# Antibody edits against a Pseudomonas carrier domain-containing protein

Target, a carrier domain-containing protein from Pseudomonas: MKEQILGIIYNAIENENHSLAQPISLEKGENTALYGVGGVLDSMSLVSIVIDVEQMIEEQLGVKMTLVNDSAMSPKRSPFQSVNTFANYILELNAQVSHGR

Starting antibody Fv, with heavy (HC) and light (LC) chains each numbered sequentially: VH: QVQLVQSGAEVKKPGASVKVSCKGSGYTFTSQKIHWVRQAPGQRLEWIGEIFPETAKPKYNQKFKGRVTLTVDISASTAYMELSSLRSEDTAVYYCARLLSGDHPGLDIWGQGTLVTVSS VL: DVVMTQSPLSLPVTPGEPASISCRSSQSFPEFLGILFLNWYLQKPGQSPQLLIYGASNRASGVPDRFSGSGSGTDFTLKISRVEAEDVGVYYCMQLLRPPYTFGQGTKVEIK

The predicted pose of the binder on its target:
């Protein structure tokens, strides 16, 4: 599960790199910084990636997730600080759906 | 002064193509995305697509994909929108607009608009 | 596609009186990362649209403080505390969250 999620996130980042003045390097893998401290994305670029991830999750895993939601409210506590925090956030949300909450 | 200046009005026959230009000045042209929006008579504004000049990479409203092409000429600080296979319902004013980047997105500078009339 | 629905579509106003314009979205808009991706534009007669409000509630540069925006979820409001003659035109809300980006139908404000 996590490896599939990581692959989806990496693919979404590579797609968005075509729209970035400074493409995001994936050399650090899961530790790649995205948004907030150490990250290079602005809010619209992050939203673009997150929406692409929503679509790819539905297409590849058959699960409808709304990742652009009120739960991700603060830049400081954002689940989008890195690839790793983003992947773990998706896994947490998927576990909640599986348990009915 | 930051501005976007568009090419003049066009009259076209159905089936033709039109290419509208949008020249930016007063800012670093490559640093901000250009969006294209149209307004048919008596209709709401409609988003066509966007292009990032730095990479020349467009994104399109799927409604127009296949008929619209967005390009840039960085050396001329100019964006272009080409719409092909024109129909009478494509009669509209076509606008380019700059997206203000960062955490406060909005179309802050608009071109003056280009009327495209499609009539037989 | 996210549908934006404005009301009223026509708003005649006596100068000096307040005006209120509603914009409703077909999908709830989260405050994502502390940001609402909802804008308001004014298109004065014979002019291009101009940005009035970004982030649902923030005035763009040069916009007088008689303009204010508010709202959350599906319901957003633009208010003009005292309408002036220069405020006539068509007001549009726009969502800039989920492509394709979409506008409301417009609300024509005019002096009666």
């Amino acid at each position: 599960m996590k490896e599939q999620i990581l692959g989806i996130i990496y693919n979404a980042i590579e797609n968005e790199n075509h729209s970035l003045a400074q493409p995001i390097s994936l050399e650090k893998g899961e530790n790649t910084a995205l948004y907030g401290v150490g990250g290079v994305l602005d809010s619209m670029s992050l939203v673009s990636i997150v929406i692409d991830v929503e679509q790819m999750i539905e297409e590849q895993l058959g699960v409808k997730m709304t990742l652009v939601n009120d739960s991700a409210m603060s830049p400081k506590r954002s689940p989008f600080q890195s690839v790793n925090t983003f992947a773990n956030y998706i896994l947490e949300l998927n576990a909640q759906v599986s348990h009915g909450r | 002064q930051v501005q976007l200046v568009q090419s003049g009005a066009e009259v076209k026959k159905p089936g033709a193509s039109v290419k509208v230009s949008c020249k930016g000045s007063g800012y670093t042209f490559t640093s901000q995305k250009i969006h294209w929006v149209r307004q048919a008579p008596g209709q709401r504004l409609e988003w066509i697509g966007e292009i990032f000049p730095e990479t020349a990479k467009p994104k399109y409203n799927q409604k127009f994909k296949g008929r619209v092409t967005l390009t840039v000429d960085i050396s001329a600080s100019t964006a272009y929108m080409e719409l092909s296979s024109l129909r009478s319902e494509d009669t509209a004013v076509y606008y380019c607009a700059r997206l203000l980047s960062g955490d406060h997105p909005g179309l802050d500078i608009w071109g003056q608009g280009t009327l495209v009339t499609v009539s037989s | 596609d996210v549908v934006m629905t404005q009301s009223p579509l026509s708003l005649p106003v006596t100068p000096g009186e307040p005006a209120s314009i509603s914009c409703r979205s077909s999908q709830s808009f989260p405050e994502f990362l502390g940001i609402l991706f909802l804008n308001w534009y004014l298109q004065k007669p014979g002019q291009s649209p101009q940005l009035l409000i970004y982030g649902a509630s923030n005035r763009a540069s040069g916009v007088p403080d008689r303009f204010s925006g508010s709202g959350s979820g599906t319901d957003f409001t633009l208010k003009i505390s005292r309408v002036e003659a220069e405020d006539v035109g068509v007001y549009y809300c726009m969502q800039l969250l989920r492509p394709p980006y979409t506008f409301g139908q417009g609300t024509k404000v005019e002096i009666k």

Nothing here is measured; all structures and effects on binding are a model's predictions.

## 1. HC S101R

Q: Should HC S101R be considered a downgrade from the starting design, our first incumbent?

A: No, it is predicted to be a lateral move. HC Ser101 only grazes target Asp42, while the longer arginine hydrogen-bonds to target Ser45 and the Ser19 backbone. Losses elsewhere, including HC Gly102's bond to target Ser43, may cancel the gain. The incumbent stays.

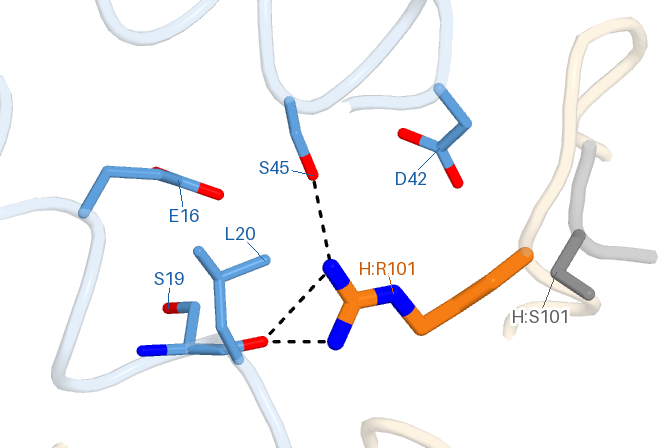
HC S101R near target Ser19, Asp42 and Ser45, with the old side chain gray, the new one orange and target residues blue. In every panel, a dashed line is a polar contact in that particular model; only those that persist from model to model count as bonds in the text.

## 2. HC T55I and LC E31K/Y101L

Q: What would you expect from HC T55I with LC E31K/Y101L?

A: Expect weaker binding, likely. HC Ile55 still packs against target His18 but lacks threonine's hydroxyl to bond with its backbone. LC Leu101 loses tyrosine's contact with target Met44, while LC Lys31 keeps the backbone bond to target Asp70. Either loss could be responsible.

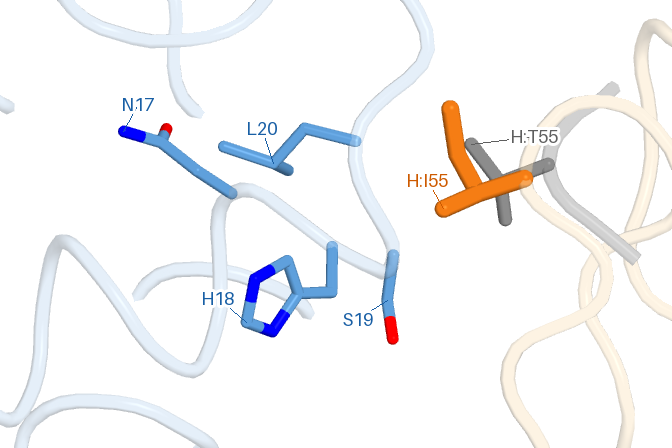
HC T55I beside target His18 and Ser19.

## 3. LC I35L

Q: LC I35L would impair recognition of the target. True?

A: Not true; predicted recognition stays steady. Both isomers merely brush target Ser43, so moving the branch point probably matters little.

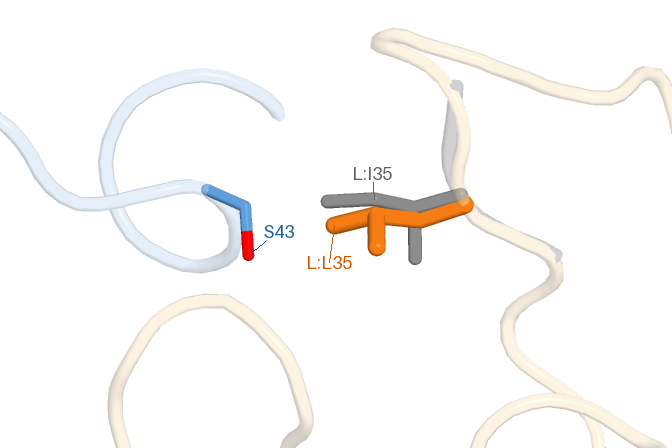
LC I35L beside target Ser43.

## 4. HC P105M and LC I35Q/R98N

Q: Is HC P105M with LC I35Q/R98N better, worse or a tie?

A: Far worse, the model predicts, with no reliable placement on the target. In the incumbent, HC Pro105 rests against target Met44, LC Ile35 is peripheral, and LC Arg98 lies on target Ile51 and salt-bridges Glu54. Losing proline's rigidity or arginine's reach and charge could hurt, but the effects cannot be separated.

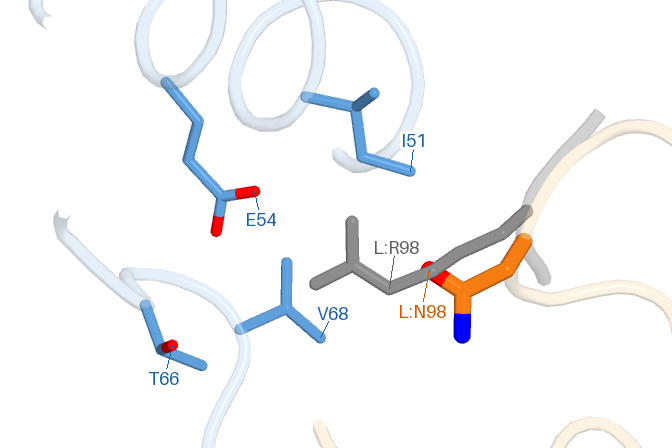
LC R98N with target Ile51 and Glu54.

## 5. HC K59S

Q: Could you assess whether HC K59S makes a better or a worse binder?

A: A worse binder, as modelled. HC Lys59 forms a salt bridge with target Glu16 and a hydrogen bond to Ser48. Short, neutral serine holds neither, which probably explains the drop.

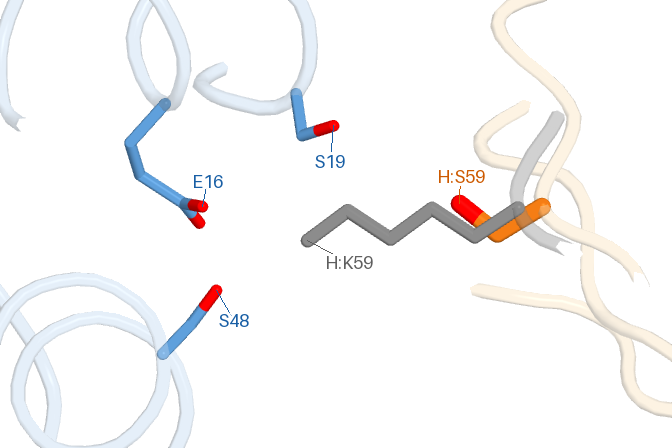
HC K59S with target Glu16 and Ser48.

## 6. LC P30A/F32D/R98Q

Q: Does LC P30A/F32D/R98Q weaken binding?

A: Yes, predicted binding falls sharply, and the new contacts are too uncertain to read. LC Pro30 ordinarily lies along target Val68 to Asp70, and LC Phe32 sits among target Val47, Val68, Ala72 and Phe80. Aspartate should suit that hydrophobic patch poorly, and glutamine cannot replace LC Arg98's salt bridge, though no single edit can be blamed.

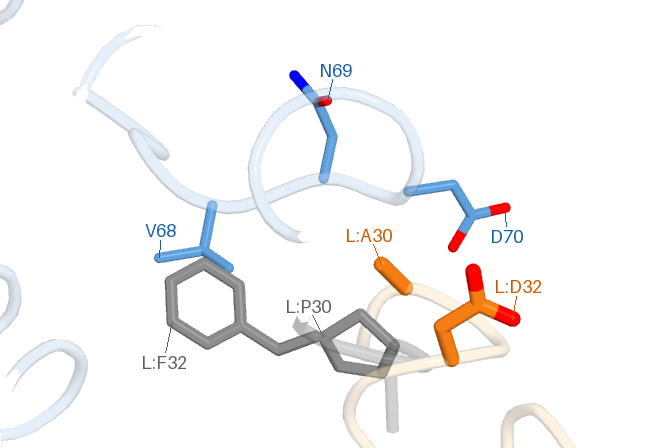
LC P30A/F32D near target Val68, Asn69 and Asp70, with the old binder laid onto the new pose.

## 7. LC L33K

Q: Is LC L33K a downgrade from the incumbent?

A: No, the prediction is essentially level. LC Leu33 contacts target Tyr35 and Leu46 and bonds backbone to backbone with Ala72. Lysine keeps only the Tyr35 contact, so its long aliphatic stem may be an adequate substitute.

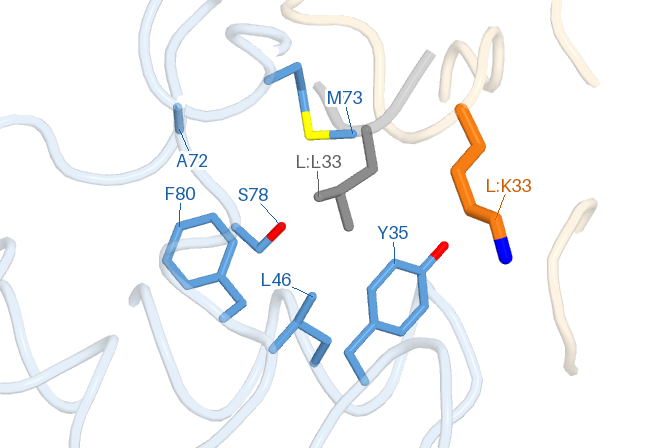
LC L33K with target Tyr35, Leu46 and Ala72.

## 8. LC E31S

Q: What would you expect if LC E31S were applied?

A: Expect roughly unchanged binding. This position bonds to target Asp70 through its backbone, which serine supplies just as glutamate does.

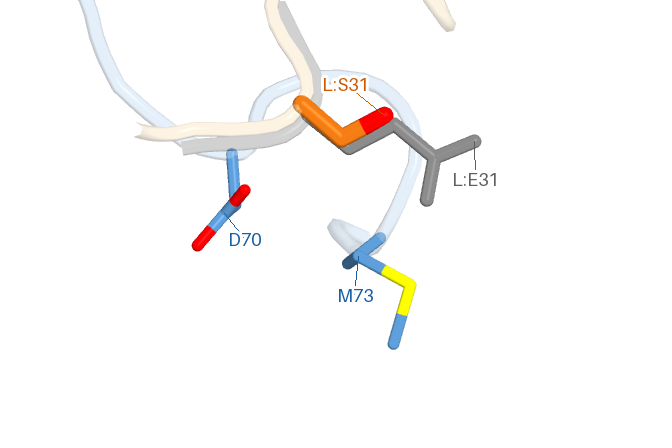
LC E31S near target Asp70 and Met73.

## 9. HC D103K

Q: HC D103K would impair recognition. True?

A: Not true; modelled recognition holds. HC Asp103 bonds to the backbone of target Ser43, and lysine reaches the same residue through its own backbone. Charge here appears unimportant.

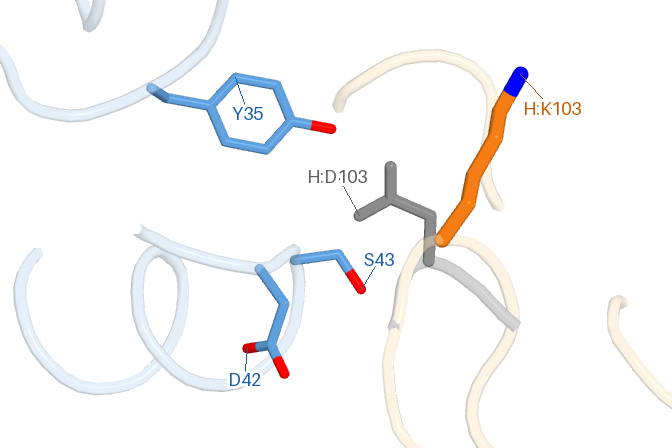
HC D103K with target Asp42 and Ser43.

## 10. HC D103E

Q: Which tag fits HC D103E: better, worse or tie?

A: A predicted tie. The longer glutamate loses the hydrogen bond and only skims target Ser43, suggesting that bond is dispensable. The starting design remains the incumbent.

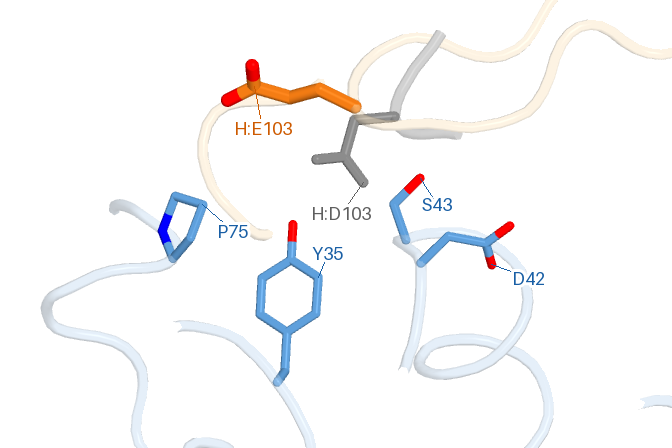
HC D103E with target Tyr35, Asp42 and Ser43.

## 11. HC F52P

Q: Does HC F52P turn this into a better or a worse binder?

A: A better binder, by prediction. HC Phe52 spans target Ser19, Leu20 and Ala21, whereas proline touches only Ser19. HC Asp103 gains packing against target Asp42, but HC Gly102 loses its bonds to target Asp42 and Ser43. These contacts do not explain the improvement. This design becomes the incumbent.

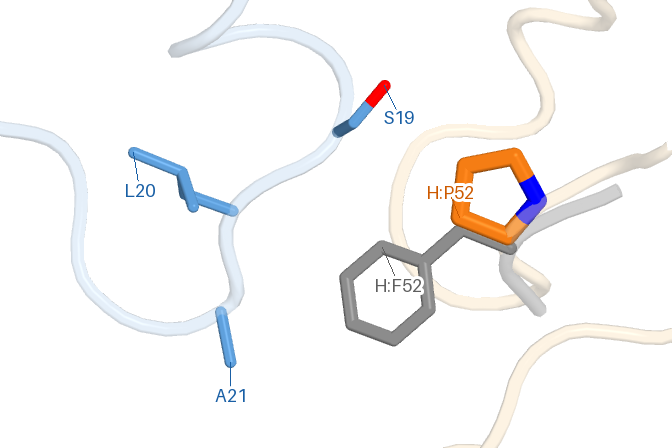
HC F52P beside target Ser19, Leu20 and Ala21.

## 12. LC L33G

Q: Does LC L33G weaken binding?

A: Yes, in the model it does. Glycine gives up leucine's packing against target Tyr35, Ser43 and Leu46, plus the backbone bond to Ala72. Neighbouring LC Phe32 also slips off target Ala72 and Phe80. Since lysine is tolerated, the position probably needs a side chain long enough to reach target Tyr35.

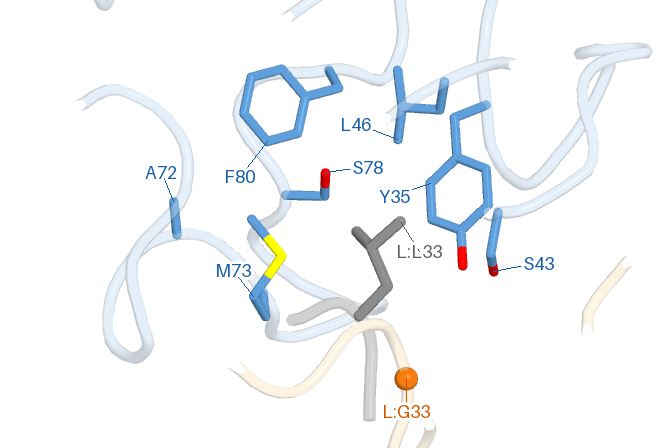
LC L33G with target Tyr35, Leu46, Ala72 and Phe80.

## 13. HC G102A

Q: Should HC G102A count as a downgrade?

A: Yes, a predicted downgrade. In the incumbent, HC Gly102 bonds backbone to backbone with target Met44. Alanine instead presses against target Asp42 and Met44, suggesting that even a methyl group obstructs the loop's close approach.

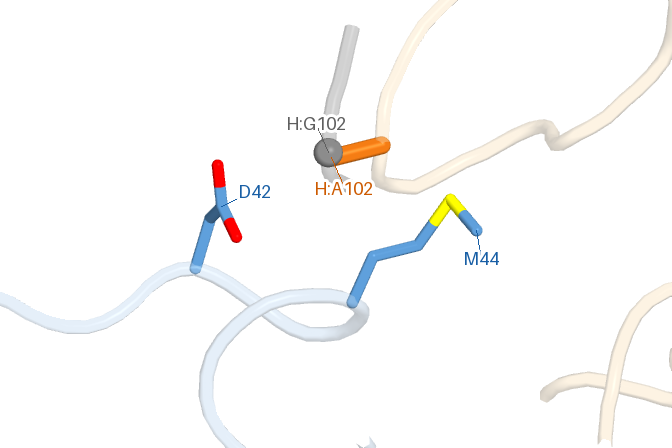
HC G102A beside target Asp42 and Met44.

## 14. HC S101R and LC F32A/G34Y

Q: What would you expect from HC S101R with LC F32A/G34Y?

A: Expect weaker binding, probably. The antibody shifts, and HC Arg101 bonds to target Ser45 and takes over the Glu16 salt bridge from HC Lys59. LC Ala32 meets only target Met73, abandoning phenylalanine's hydrophobic patch, and LC Tyr34 finds no lasting partner where glycine skirted target Ala72 and Met73. HC S101R alone ties on the starting design, so the LC edits are the likelier cause, though neither is isolated.

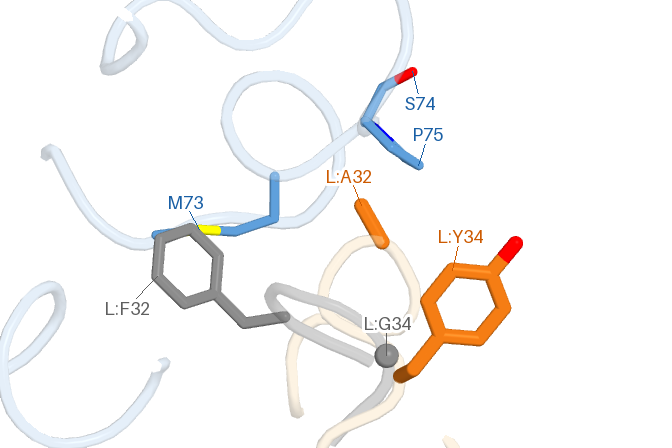
LC F32A/G34Y near target Met73, Ser74 and Pro75, with the old binder laid onto the new pose.

## 15. HC K59R

Q: HC K59R would impair recognition. True?

A: True, predicted recognition suffers. Arginine keeps the hydrogen bond to target Ser48 but, despite its charge, loses the Glu16 salt bridge. Serine loses it too, suggesting that the bridge matters and depends on lysine's geometry.

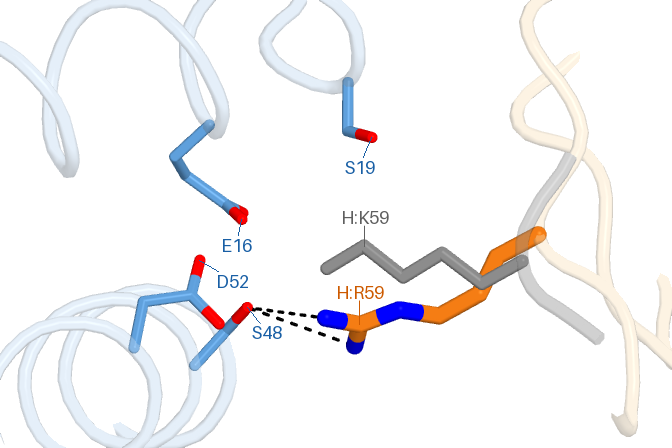
HC K59R with target Glu16 and Ser48.

## 16. HC P52F and LC E31R/L96F

Q: How would you tag HC P52F with LC E31R/L96F: better, worse or tie?

A: Better, as computed. LC Phe96 packs against target Met44, which leucine hardly reaches in the incumbent, and aromatic rings pair well with methionine. LC Arg31 keeps the backbone bond to target Asp70 and puts a positive charge near that acid. Restored HC Phe52 contacts target Ala21 instead of Ser19. No edit can take sole credit, and all three enter the new incumbent.

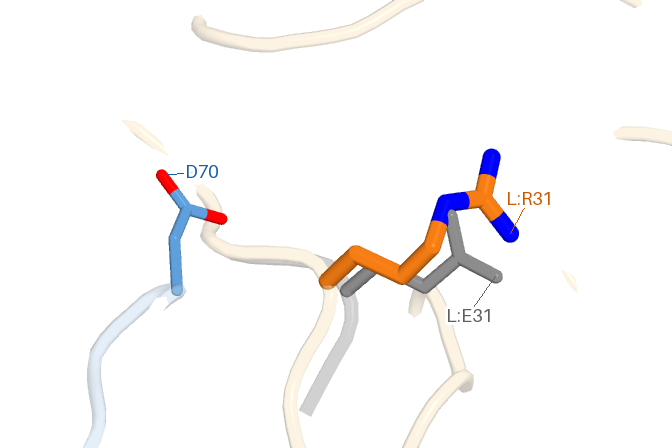
LC E31R beside target Asp70.

## 17. LC R31Y

Q: Could you judge whether LC R31Y gives a better or a worse binder?

A: Neither; predicted binding stays comparable. The backbone bond to target Asp70 survives, as with every residue tried here, so positive charge seems unnecessary. The incumbent keeps arginine.

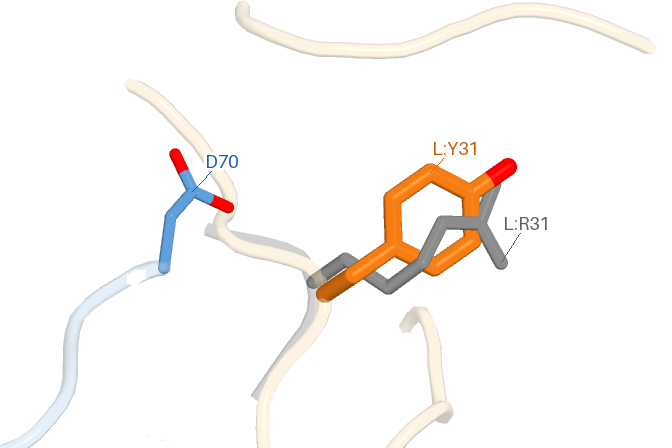
LC R31Y beside target Asp70.

## 18. HC K57Y

Q: Does HC K57Y weaken binding?

A: No, it is predicted to strengthen it. Both residues lie against target His18, but tyrosine's flat ring may suit the imidazole better than flexible lysine does. HC Phe52 also regains target Ser19, while LC Tyr101 loses target Met44. The edit is kept.

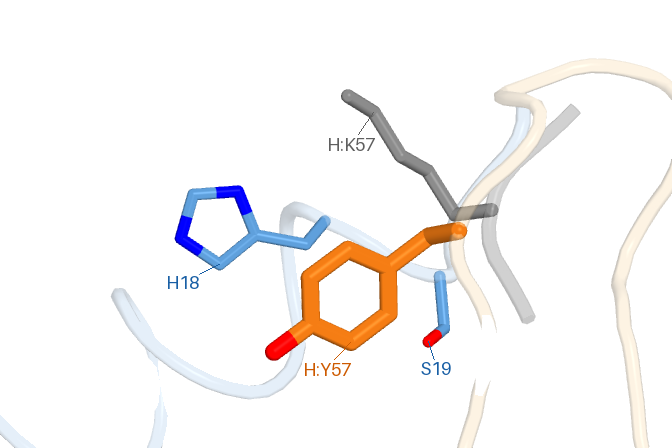
HC K57Y beside target His18 and Ser19.

## What this target wants

Design 18 is the best overall, carrying HC K57Y and LC E31R/L96F, and is predicted to be far better than the start.

Its sequence: VH: QVQLVQSGAEVKKPGASVKVSCKGSGYTFTSQKIHWVRQAPGQRLEWIGEIFPETAYPKYNQKFKGRVTLTVDISASTAYMELSSLRSEDTAVYYCARLLSGDHPGLDIWGQGTLVTVSS VL: DVVMTQSPLSLPVTPGEPASISCRSSQSFPRFLGILFLNWYLQKPGQSPQLLIYGASNRASGVPDRFSGSGSGTDFTLKISRVEAEDVGVYYCMQFLRPPYTFGQGTKVEIK

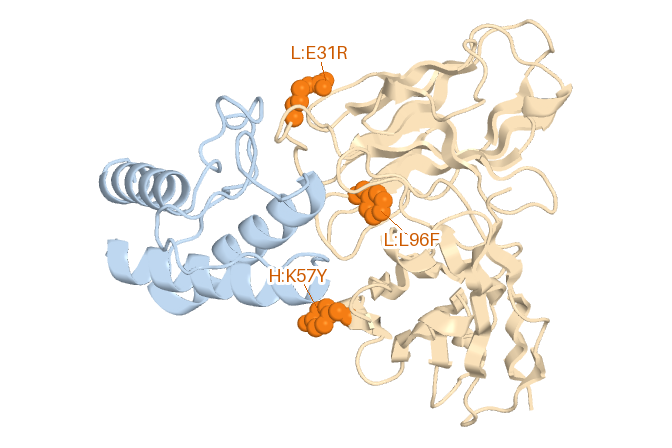
The final complex, with the target pale blue, the binder pale orange, and HC K57Y and LC E31R/L96F as orange spheres.

The predictions favor aromatic side chains at three sites: HC Tyr57 on target His18, LC Phe96 on target Met44, and LC Phe32 in the target's Val47, Val68, Ala72 and Phe80 patch. Only the first is isolated by a single edit. They also favor lysine at HC 59 for target Glu16, glycine at HC 102 against the target Met44 backbone, and a long side chain at LC 33 for target Tyr35. Combined edits suggest, less firmly, keeping HC Thr55, HC Pro105, LC Pro30 and the LC Arg98 salt bridge to target Glu54.

LC 31, LC 35, HC 101 and HC 103 tolerate the single edits tried. The predictions argue against shrinking the hydrophobic anchors, adding bulk at HC Gly102, or assuming that arginine can stand in for HC Lys59.